# Notebook: a small helical binder against a bacterial serine O-acetyltransferase

The target is a serine O-acetyltransferase from bacteria, an enzyme that acetylates serine on the route to cysteine; the chain used here may be only one domain of it. The binder is a 91-residue minibinder. All structures and binding effects below come from computation; however plausible they look, none has been measured.

Target sequence: MLVKIFFIIRGIYNSSLSRSLFYRLVNYFLYPIYRLIMWSYGSSIPIDSKIKGKLTLPHGLYGIFISRNAQIGTNVTILHHVTIGSVLDENSKLYGYPKIGDNVYIGAGAKVIGNVNIGSGARIGANCVVHVDVPPNCTIVAHAARIIENAK

Starting binder sequence: DDDDDDDDDEEMEKFFKKLAKSEEYRKEKKKGPKSFEDVLNMMYIIMKEFAKFEGMSDKVIKKVEKFVEEKGGKLTLEELVELMRYMVENA

The predicted pose of the binder on its target:
Amino acid sequence: MLVKIFFIIRGIYNSSLSRSLFYRLVNYFLYPIYRLIMWSYGSSIPIDSKIKGKLTLPHGLYGIFISRNAQIGTNVTILHHVTIGSVLDENSKLYGYPKIGDNVYIGAGAKVIGNVNIGSGARIGANCVVHVDVPPNCTIVAHAARIIENAK
Amino acid sequence: DDDDDDDDDEEMEKFFKKLAKSEEYRKEKKKGPKSFEDVLNMMYIIMKEFAKFEGMSDKVIKKVEKFVEEKGGKLTLEELVELMRYMVENA
């Protein structure tokens, strides 16, 4: 229900940007609801975030943070606890925001940080911290966990 | 952005003064919110009065009123958001 309402509100917002007479209706009534939904999921997805098309959320909105300036294509799947974050330090090599192509899969807990390009068809493994470009149709994963035998 | 904020504040003050005189608003306010459904109904009333204030046609308002009557005056959050969609699309 709330995830459906989230999508409906974003759709209304995007369709009303050129309709100045009722832009205030959106701001006074829909935006507070949108913020409450974000707050209830512990998430931050700015209502004006640049998501081009279909977005699939298999586990709803839980813990999803998307930077305002991040660009996200169509048919992207985002699991819970994903961060798509900007780097605001102009002195950083990663200064800027992520650009995510079409048909990308982003596994649970993944962090896509800074001025990186995620090629169309890419897959990002769970809990992977991505701070490099990922070529189209490639998969990036975190390091394998280590097994350490307990002392006797 | 004093100028933009000042104009919006003045317009909202005019709206709240007009809203305070609405019989439907006064009646619902007197009941007090006792449930989530009451909160949604109050939002509907305020939204409807705001749309009238902004010059929305009587035809659109009547369609919105008919929809709410058909629900027995008990809107879900999804239904309220769908009403807002209808109003924005027909502005």

The site lies near the start of the target chain. One helix offers Leu2, Lys4, Ile5, Ile8, Ile9 and Ile12; a second stretch of helix offers Leu21, Phe22, Tyr23, Arg24, Leu25, Val26, Phe29, Leu30 and Ile33. Met1 sits in a loop beside them. The surface is therefore mostly greasy, with two positive charges, Lys4 and Arg24.

The starting binder meets it mainly with two helices. On helix 3, Ile46 and Met47 lie against target Phe29, Phe50 against Leu25, and Glu54 pairs with Arg24. On helix 5, Leu77, Val81 and Arg85 run along the target's isoleucines, while Glu78 pairs with Lys4. Each round makes one edit to the parent, the best design so far, and an edit is kept only if the prediction improves.

## 1. Glu82 to Arg

Binder Glu82 is on helix 5, where it rests against target Ile8. The edit swaps a negative side chain for a longer, positive one.

Variant Glu82 to Arg is annotated as affinity-preserving, by prediction. The parent stays the starting design.

Arg82 still lies against Ile8 but now brings a positive charge close to Lys4, which is also positive. That should be mildly unfavorable; the kept contact with Ile8 may help offset it.

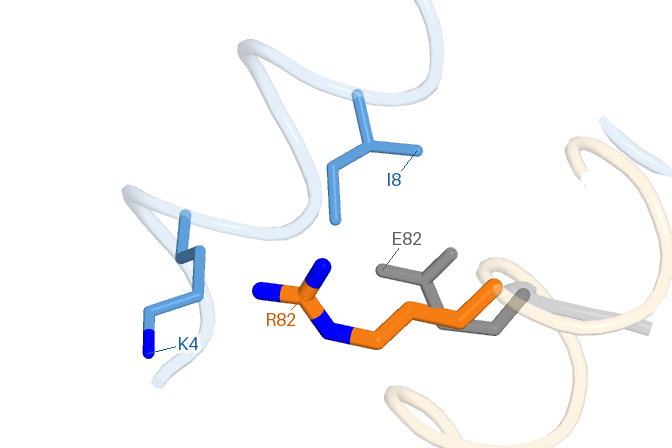
Close-up of Glu82 to Arg, with the old side chain in gray, the new one in orange and target residues Lys4 and Ile8 in blue. These views use one predicted model apiece and draw its polar contacts as dashes; the description keeps to bonds found in a majority of the models.

## 2. Glu54 to Leu

Glu54 sits near the end of binder helix 3 and forms a salt bridge with target Arg24. Leucine removes the charge and puts a greasy side chain in its place.

With Glu54 to Leu applied, binding to the target is presumably maintained, so the parent is unchanged.

Leu54 packs against target Phe22. Elsewhere, binder Glu11 picks up a salt bridge with Arg24, and Met84 reaches Leu25. A likely reading is that one kind of contact replaces another, with Glu11 taking over the charge pairing.

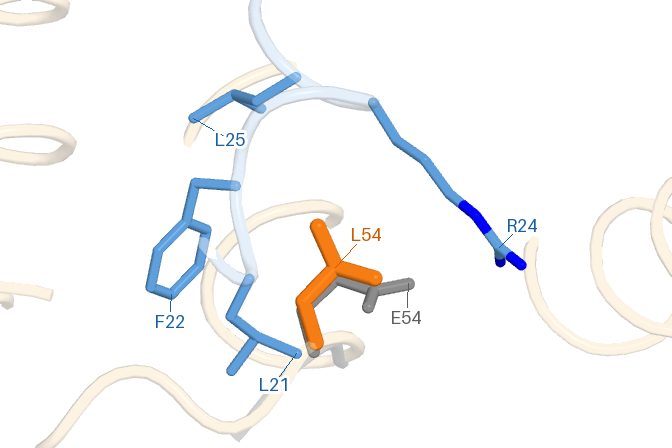
Close-up of Glu54 to Leu, with target residues Leu21, Phe22, Arg24 and Leu25.

## 3. Asp8 to Met

Asp8, on binder helix 1, only grazes target Arg24. The edit trades its short, negative side chain for a long, uncharged one.

Computed for Asp8 to Met: unaltered binding to the target. The starting design remains the parent.

Met8 lies more fully against Arg24. It gains contact but gives up a negative charge near a positive one, and these two effects may roughly cancel.

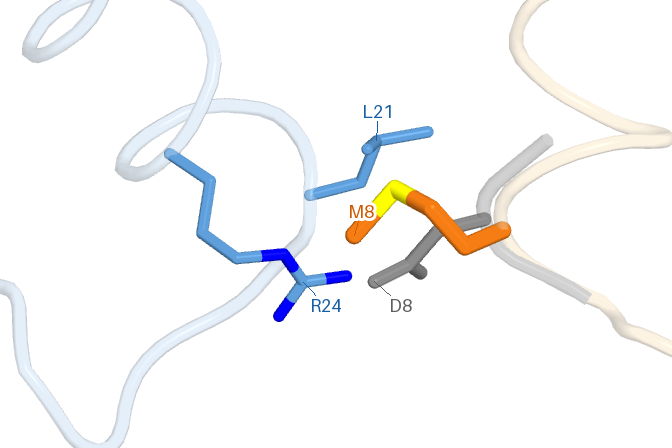
Close-up of Asp8 to Met, the old binder laid onto the new pose, with target residues Leu21 and Arg24.

## 4. Ile46 to Val

Ile46 is on binder helix 3 and packs against target Phe29. Valine keeps the branched, greasy character and is one carbon smaller.

Looked at Ile46 to Val today. Predicted call: does next to nothing to binding. The parent stands.

Val46 keeps the contact with Phe29. The change in size is small and the chemistry is the same, which probably explains the level result.

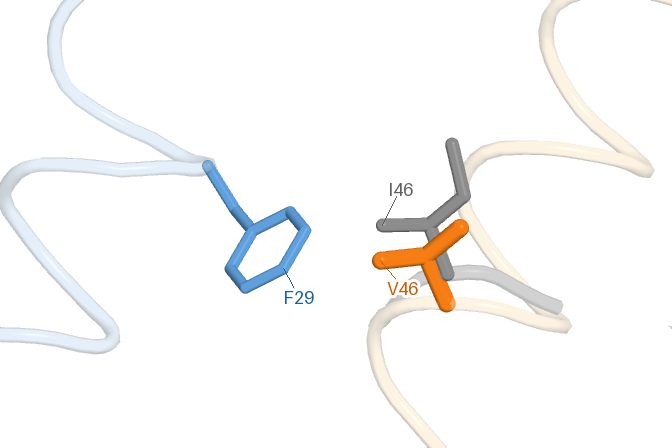
Close-up of Ile46 to Val, with target residue Phe29.

## 5. Met47 to Arg

Met47 neighbors Ile46 on helix 3 and also packs against target Phe29. The edit puts a long, positively charged side chain in place of a flexible, greasy one.

Flagging Met47 to Arg: probably far looser than the parent, which is kept as it is.

The model does not settle on a trustworthy placement for this variant, so its contacts can't be read. A plausible cause is the cost of holding a charge against a greasy patch that offers it no partner.

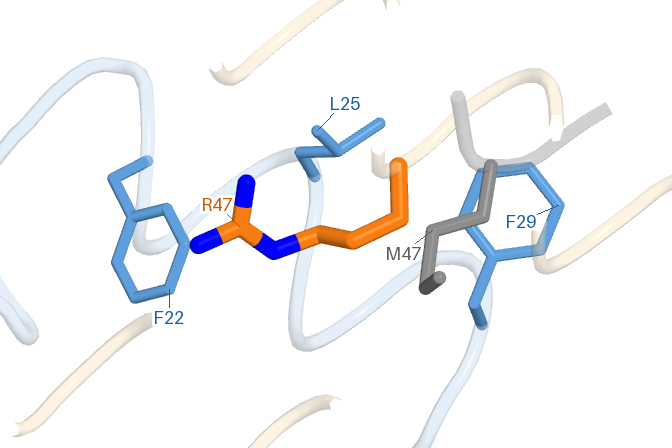
Close-up of Met47 to Arg, with target residues Phe22, Leu25 and Phe29.

## 6. Met87 to Tyr

Met87 lies late in binder helix 5 and has no steady contact with the target. Tyrosine offers a larger, aromatic side chain with a polar tip.

Variant Met87 to Tyr is annotated as affinity-preserving in the prediction, and the starting design carries on as parent.

Tyr87 just reaches target Phe22, while Val81, elsewhere on the helix, loses its contact with Ile5. The added ring finds little to hold, so a flat result is unsurprising.

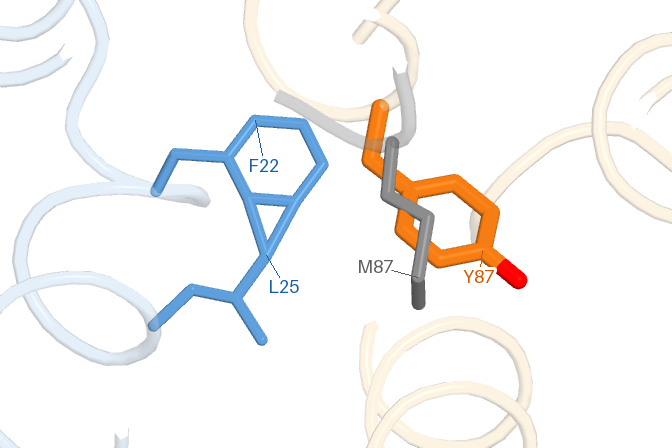
Close-up of Met87 to Tyr, with target residues Phe22 and Leu25.

## 7. Leu80 to Phe

Leu80 is on binder helix 5, between the contact residues Leu77 and Val81, but makes no steady contact itself. Phenylalanine is bulkier and aromatic, and just as greasy.

With Leu80 to Phe applied, binding to the target is presumably enhanced, by a plain margin. The edit is kept, and the parent now carries Phe80.

Phe80 makes slight contact with target Leu30. Binder Glu11 now packs on Leu21 and Met47 on Leu25, while Val88 loses Ile12. The larger greasy surface beside Leu30 may help, though so light a touch does not fully account for the gain.

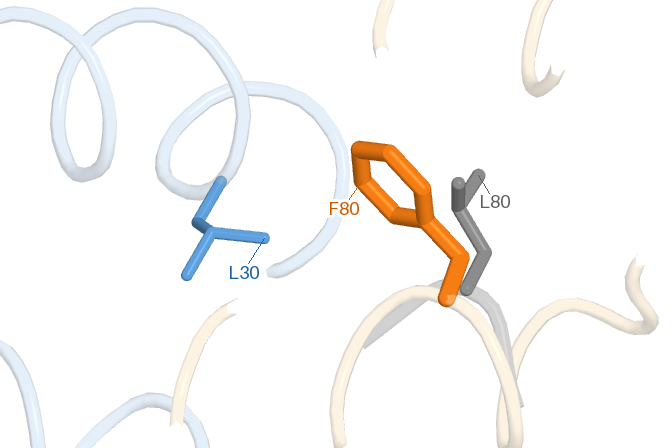
Close-up of Leu80 to Phe, with target residue Leu30.

## 8. Val81 to Ala

Val81 faces the target from the middle of binder helix 5, packing on Ile5 and Ile8. Alanine stays nonpolar but cuts the side chain down to a single methyl group.

Computed for Val81 to Ala: much weaker binding to the target. The parent with Phe80 is retained.

No dependable pose emerges, so there are no new contacts to compare. The likely problem is lost bulk: alanine is too small to fill the space valine occupies between the two isoleucines.

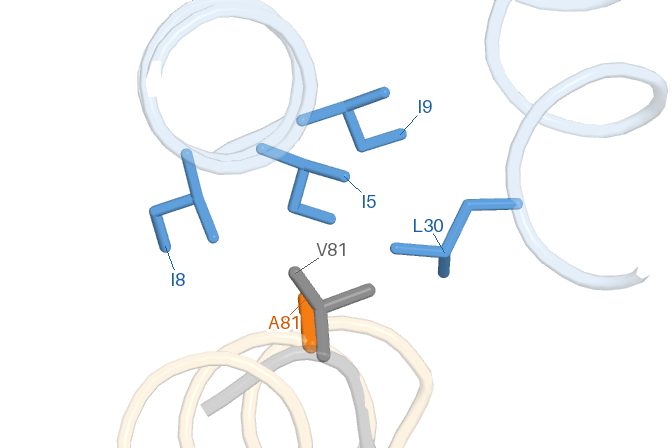
Close-up of Val81 to Ala, with target residues Ile5, Ile8, Ile9 and Leu30.

## 9. Ala91 to Gln

Ala91 is the binder's last residue, in a loop, and packs against target Phe22. Glutamine is longer and ends in a polar amide.

Looked at Ala91 to Gln today. Predicted call: does nothing noticeable to binding. The parent is unchanged.

Gln91 keeps Phe22 and adds a hydrogen bond to target Ser20. At a chain end, which is often mobile, such a bond may be worth little.

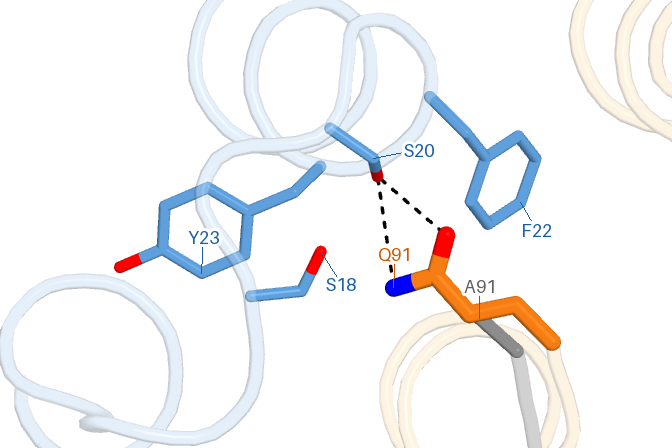
Close-up of Ala91 to Gln, with target residues Ser18, Ser20, Phe22 and Tyr23.

## 10. Glu54 to Asp

Position 54 on helix 3 comes up again. In the present parent, Glu54 no longer holds a steady contact with the target; the salt bridge to Arg24 seen in the starting design is absent. Aspartate keeps the negative charge on a shorter side chain.

Flagging Glu54 to Asp: probably tighter than the parent, by a plain step. The edit is kept, so the parent now carries Phe80 and Asp54.

Asp54 only skims target Phe22. That contact is too slight to explain the improvement, and the cause stays open.

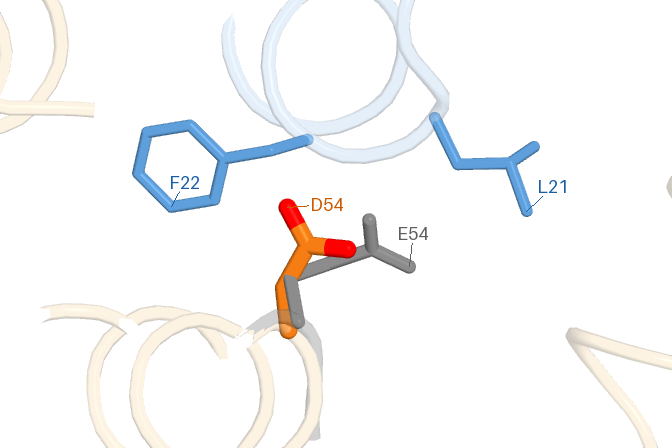
Close-up of Glu54 to Asp, with target residues Leu21 and Phe22.

## 11. Val39 to Tyr

Val39 is near the start of binder helix 3 and has no steady contact with the target. Tyrosine is much larger and carries a polar hydroxyl.

Variant Val39 to Tyr is annotated as affinity-lowering, a plain predicted loss. The parent keeps Val39.

Tyr39 makes no steady contact either, so the interface does not explain the drop. The bulk may disturb the binder's own packing, but the contacts cannot confirm that.

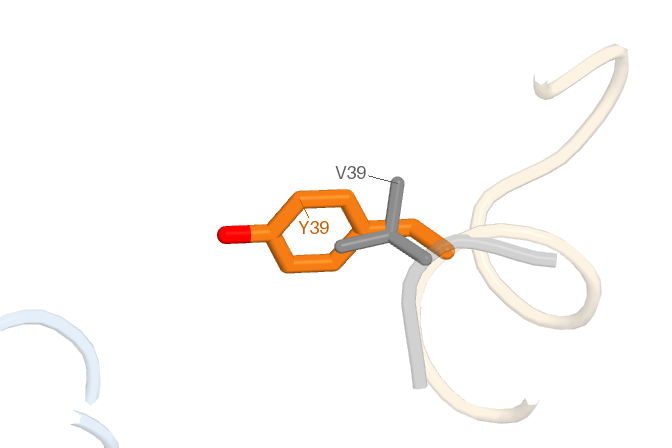
Close-up of Val39 to Tyr, with no target residue close enough to be drawn.

## 12. Glu78 to His

Glu78, on binder helix 5, packs on target Lys4 and Ile5 and forms a salt bridge with Lys4. Histidine brings a ring and gives up the full negative charge.

With Glu78 to His applied, binding to the target is presumably maintained. The parent stays as it was.

His78 packs on Met1, Lys4 and Ile5, but the binder loses its salt bridges to Lys4 from both position 78 and Glu82. The wider packing may make up for the lost charge pairing.

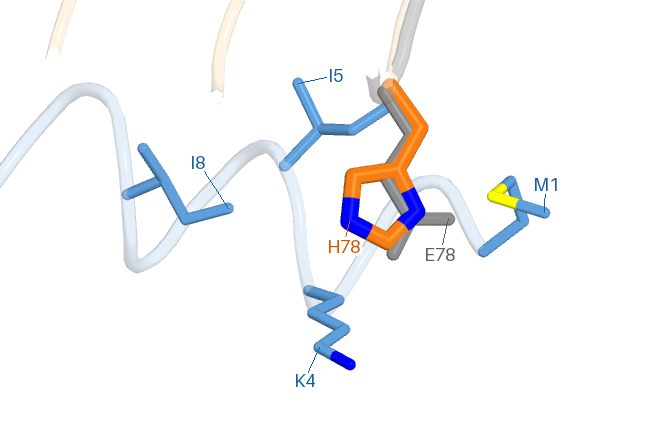
Close-up of Glu78 to His, with target residues Met1, Lys4, Ile5 and Ile8.

## 13. Ala91 to Val

The binder's last residue is edited again. Ala91 packs on target Phe22, and valine offers a somewhat larger greasy side chain.

Computed for Ala91 to Val: essentially unaltered binding to the target. The parent keeps Ala91.

Val91 touches the same Phe22 and nothing new. The extra bulk apparently has little to work on here.

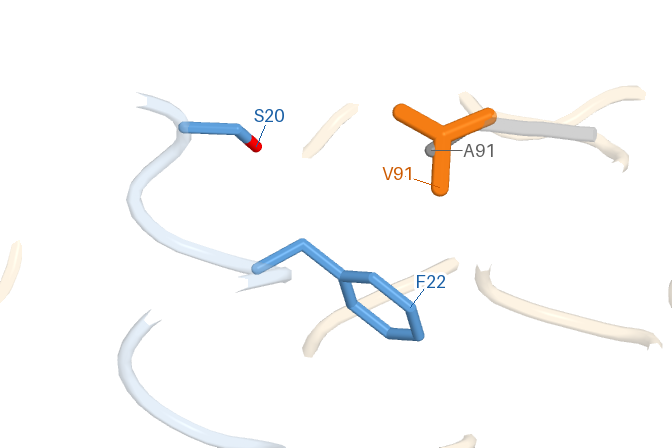
Close-up of Ala91 to Val, with target residues Ser20 and Phe22.

## 14. Phe50 to Ile

Phe50 is central on binder helix 3, packed among target Leu21, Phe22 and Leu25. Isoleucine is greasy too, but smaller and not aromatic.

Looked at Phe50 to Ile today. Predicted call: reduces binding, plainly though not drastically. The parent keeps Phe50.

Ile50 still meets the same three residues. Around it, Asp8 gains a salt bridge with target Arg19, Phe53 packs on Leu21 and Asp54 on Phe22. These additions do not rescue the variant, perhaps because isoleucine covers less greasy surface than the ring.

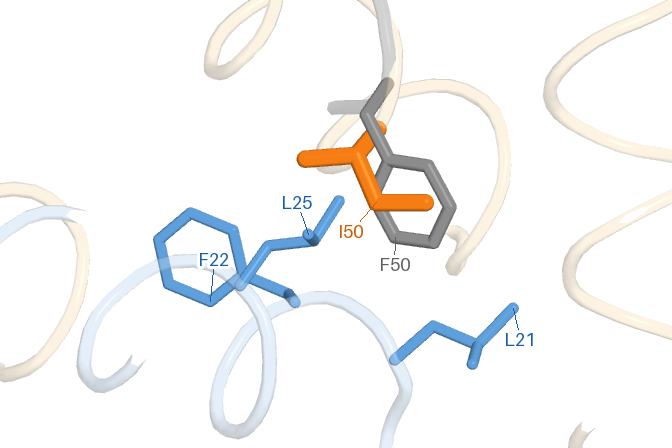
Close-up of Phe50 to Ile, with target residues Leu21, Phe22 and Leu25.

## 15. Leu77 to Asp

Leu77 opens the contact stretch of binder helix 5, packing on target Ile5 and Ile33. Aspartate is shorter and negatively charged.

Flagging Leu77 to Asp: probably much looser than the parent, which keeps Leu77.

The predicted pose is not reliable enough to read contacts from. The likely reason is simple: a charged group is a poor replacement for leucine between two isoleucines.

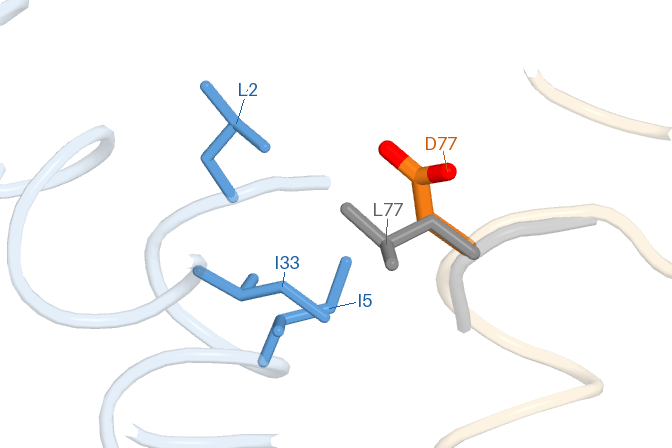
Close-up of Leu77 to Asp, the variant laid onto the earlier design's pose, with target residues Leu2, Ile5 and Ile33.

## 16. Leu77 to Pro

The same leucine, still packed on target Ile5 and Ile33, now becomes proline. This side chain is nonpolar but compact, and its ring restricts the backbone.

Variant Leu77 to Pro is annotated as affinity-lowering, again only by prediction, and the loss is plain. Leu77 stays in the parent.

Pro77 has only a light touch on Ile5 and none on Ile33, and Arg85 further along loses Ile12. The smaller side chain probably leaves much of leucine's greasy contact unfilled.

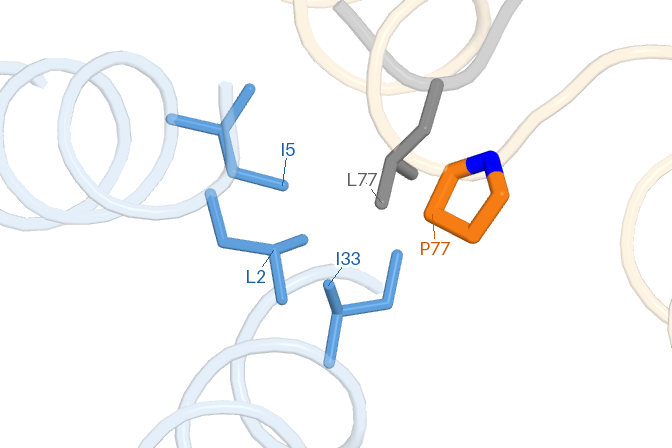
Close-up of Leu77 to Pro, with target residues Leu2, Ile5 and Ile33.

## 17. Arg85 to Glu

Arg85, on binder helix 5, lies along target Ile8 and Ile12. Glutamate reverses the charge and is shorter.

With Arg85 to Glu applied, binding to the target is presumably maintained, and the parent does not change.

Glu85 keeps Ile8 but drops Ile12, while the side chain of Glu78 gains a hydrogen bond to the backbone of Met1. Arg85 has no charged partner on the target, so reversing its charge may cost little.

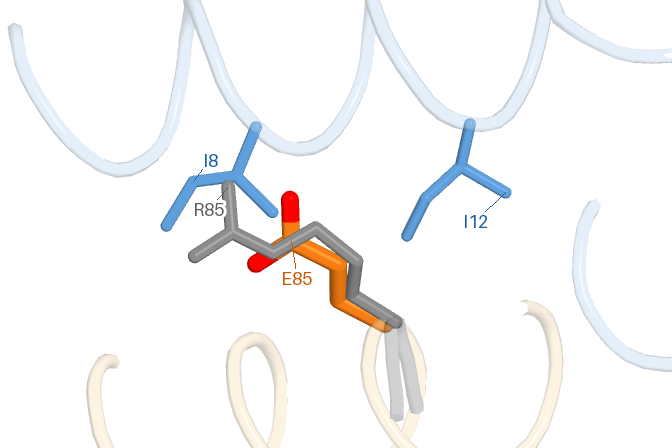
Close-up of Arg85 to Glu, with target residues Ile8 and Ile12.

## 18. Met47 to Thr

Position 47 on helix 3 returns. In this parent, Met47 packs on target Phe22, Leu25, Val26 and Phe29. Threonine is shorter and branched, with a small hydroxyl and no charge.

Computed for Met47 to Thr: much tighter binding to the target. The edit is kept, joining Phe80 and Asp54.

Thr47 touches only Phe22, while neighboring Ile46 gains Leu25. On contacts alone this looks like a loss, so they do not explain the size of the gain. A smaller side chain may let its neighbors settle closer, but that is a guess.

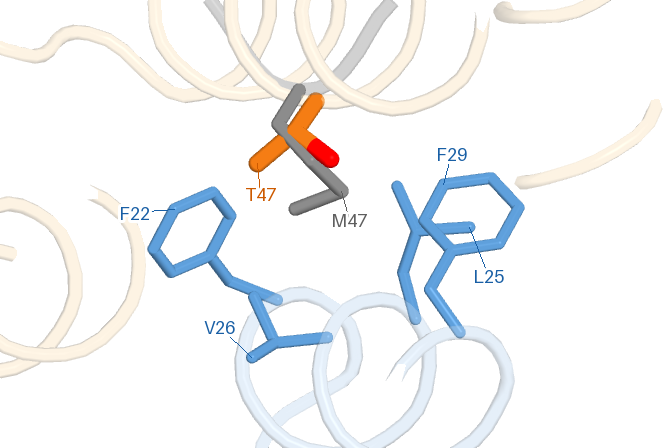
Close-up of Met47 to Thr, with target residues Phe22, Leu25, Val26 and Phe29.

## The design that comes out

The best design overall carries three edits to the starting binder: Met47 to Thr, Glu54 to Asp and Leu80 to Phe. It is predicted to bind far better than the start, and its modelled interface is confident.

Final binder sequence: DDDDDDDDDEEMEKFFKKLAKSEEYRKEKKKGPKSFEDVLNMMYIITKEFAKFDGMSDKVIKKVEKFVEEKGGKLTLEEFVELMRYMVENA

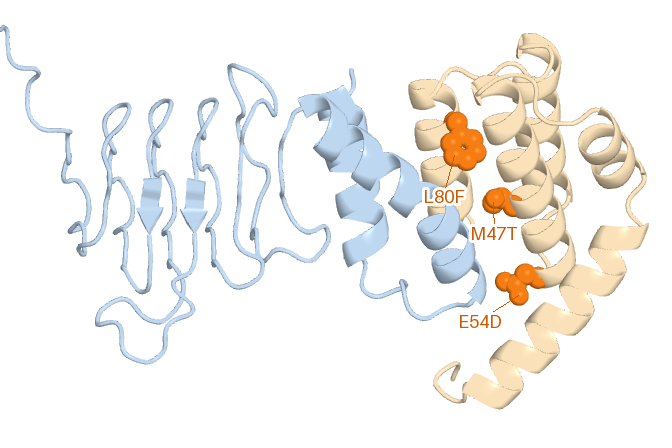
The whole final complex, target in pale blue and binder in pale orange, with the side chains that differ from the start as orange spheres.

## What this target wants from a binder

The predictions favor a greasy core carried by two binder helices. On helix 5, position 77 wants leucine against target Ile5 and Ile33: both aspartate and proline lose there, aspartate far more. Position 81 wants at least valine's bulk against Ile5, Ile8 and Ile9, since alanine fails badly. Position 80 favors phenylalanine, which in the final model packs on Leu30 and Ile33.

On helix 3, position 50 favors an aromatic ring among Leu21, Phe22 and Leu25; isoleucine reaches the same residues and still does worse. Position 46 accepts isoleucine or valine against Phe29. Position 47 favors small, uncharged threonine over methionine and rejects arginine, a reminder that more contact is not always better.

Charge matters less than it first appears. The final model pairs Asp8 with Arg24, and Glu78 and Glu82 with Lys4, yet single edits that remove the negative charge at any of these positions come out level. Acidic residues suit these spots, but no single one looks essential. At position 54, aspartate is favored over glutamate for reasons the contacts do not show, while leucine, tried in an earlier parent, merely matched it.

The rim is forgiving: positions 85, 87 and 91 take quite different side chains with little predicted change. What to avoid is a charge in the greasy core, a side chain too small at 77 or 81, and added bulk at position 39, where tyrosine costs binding without ever touching the target.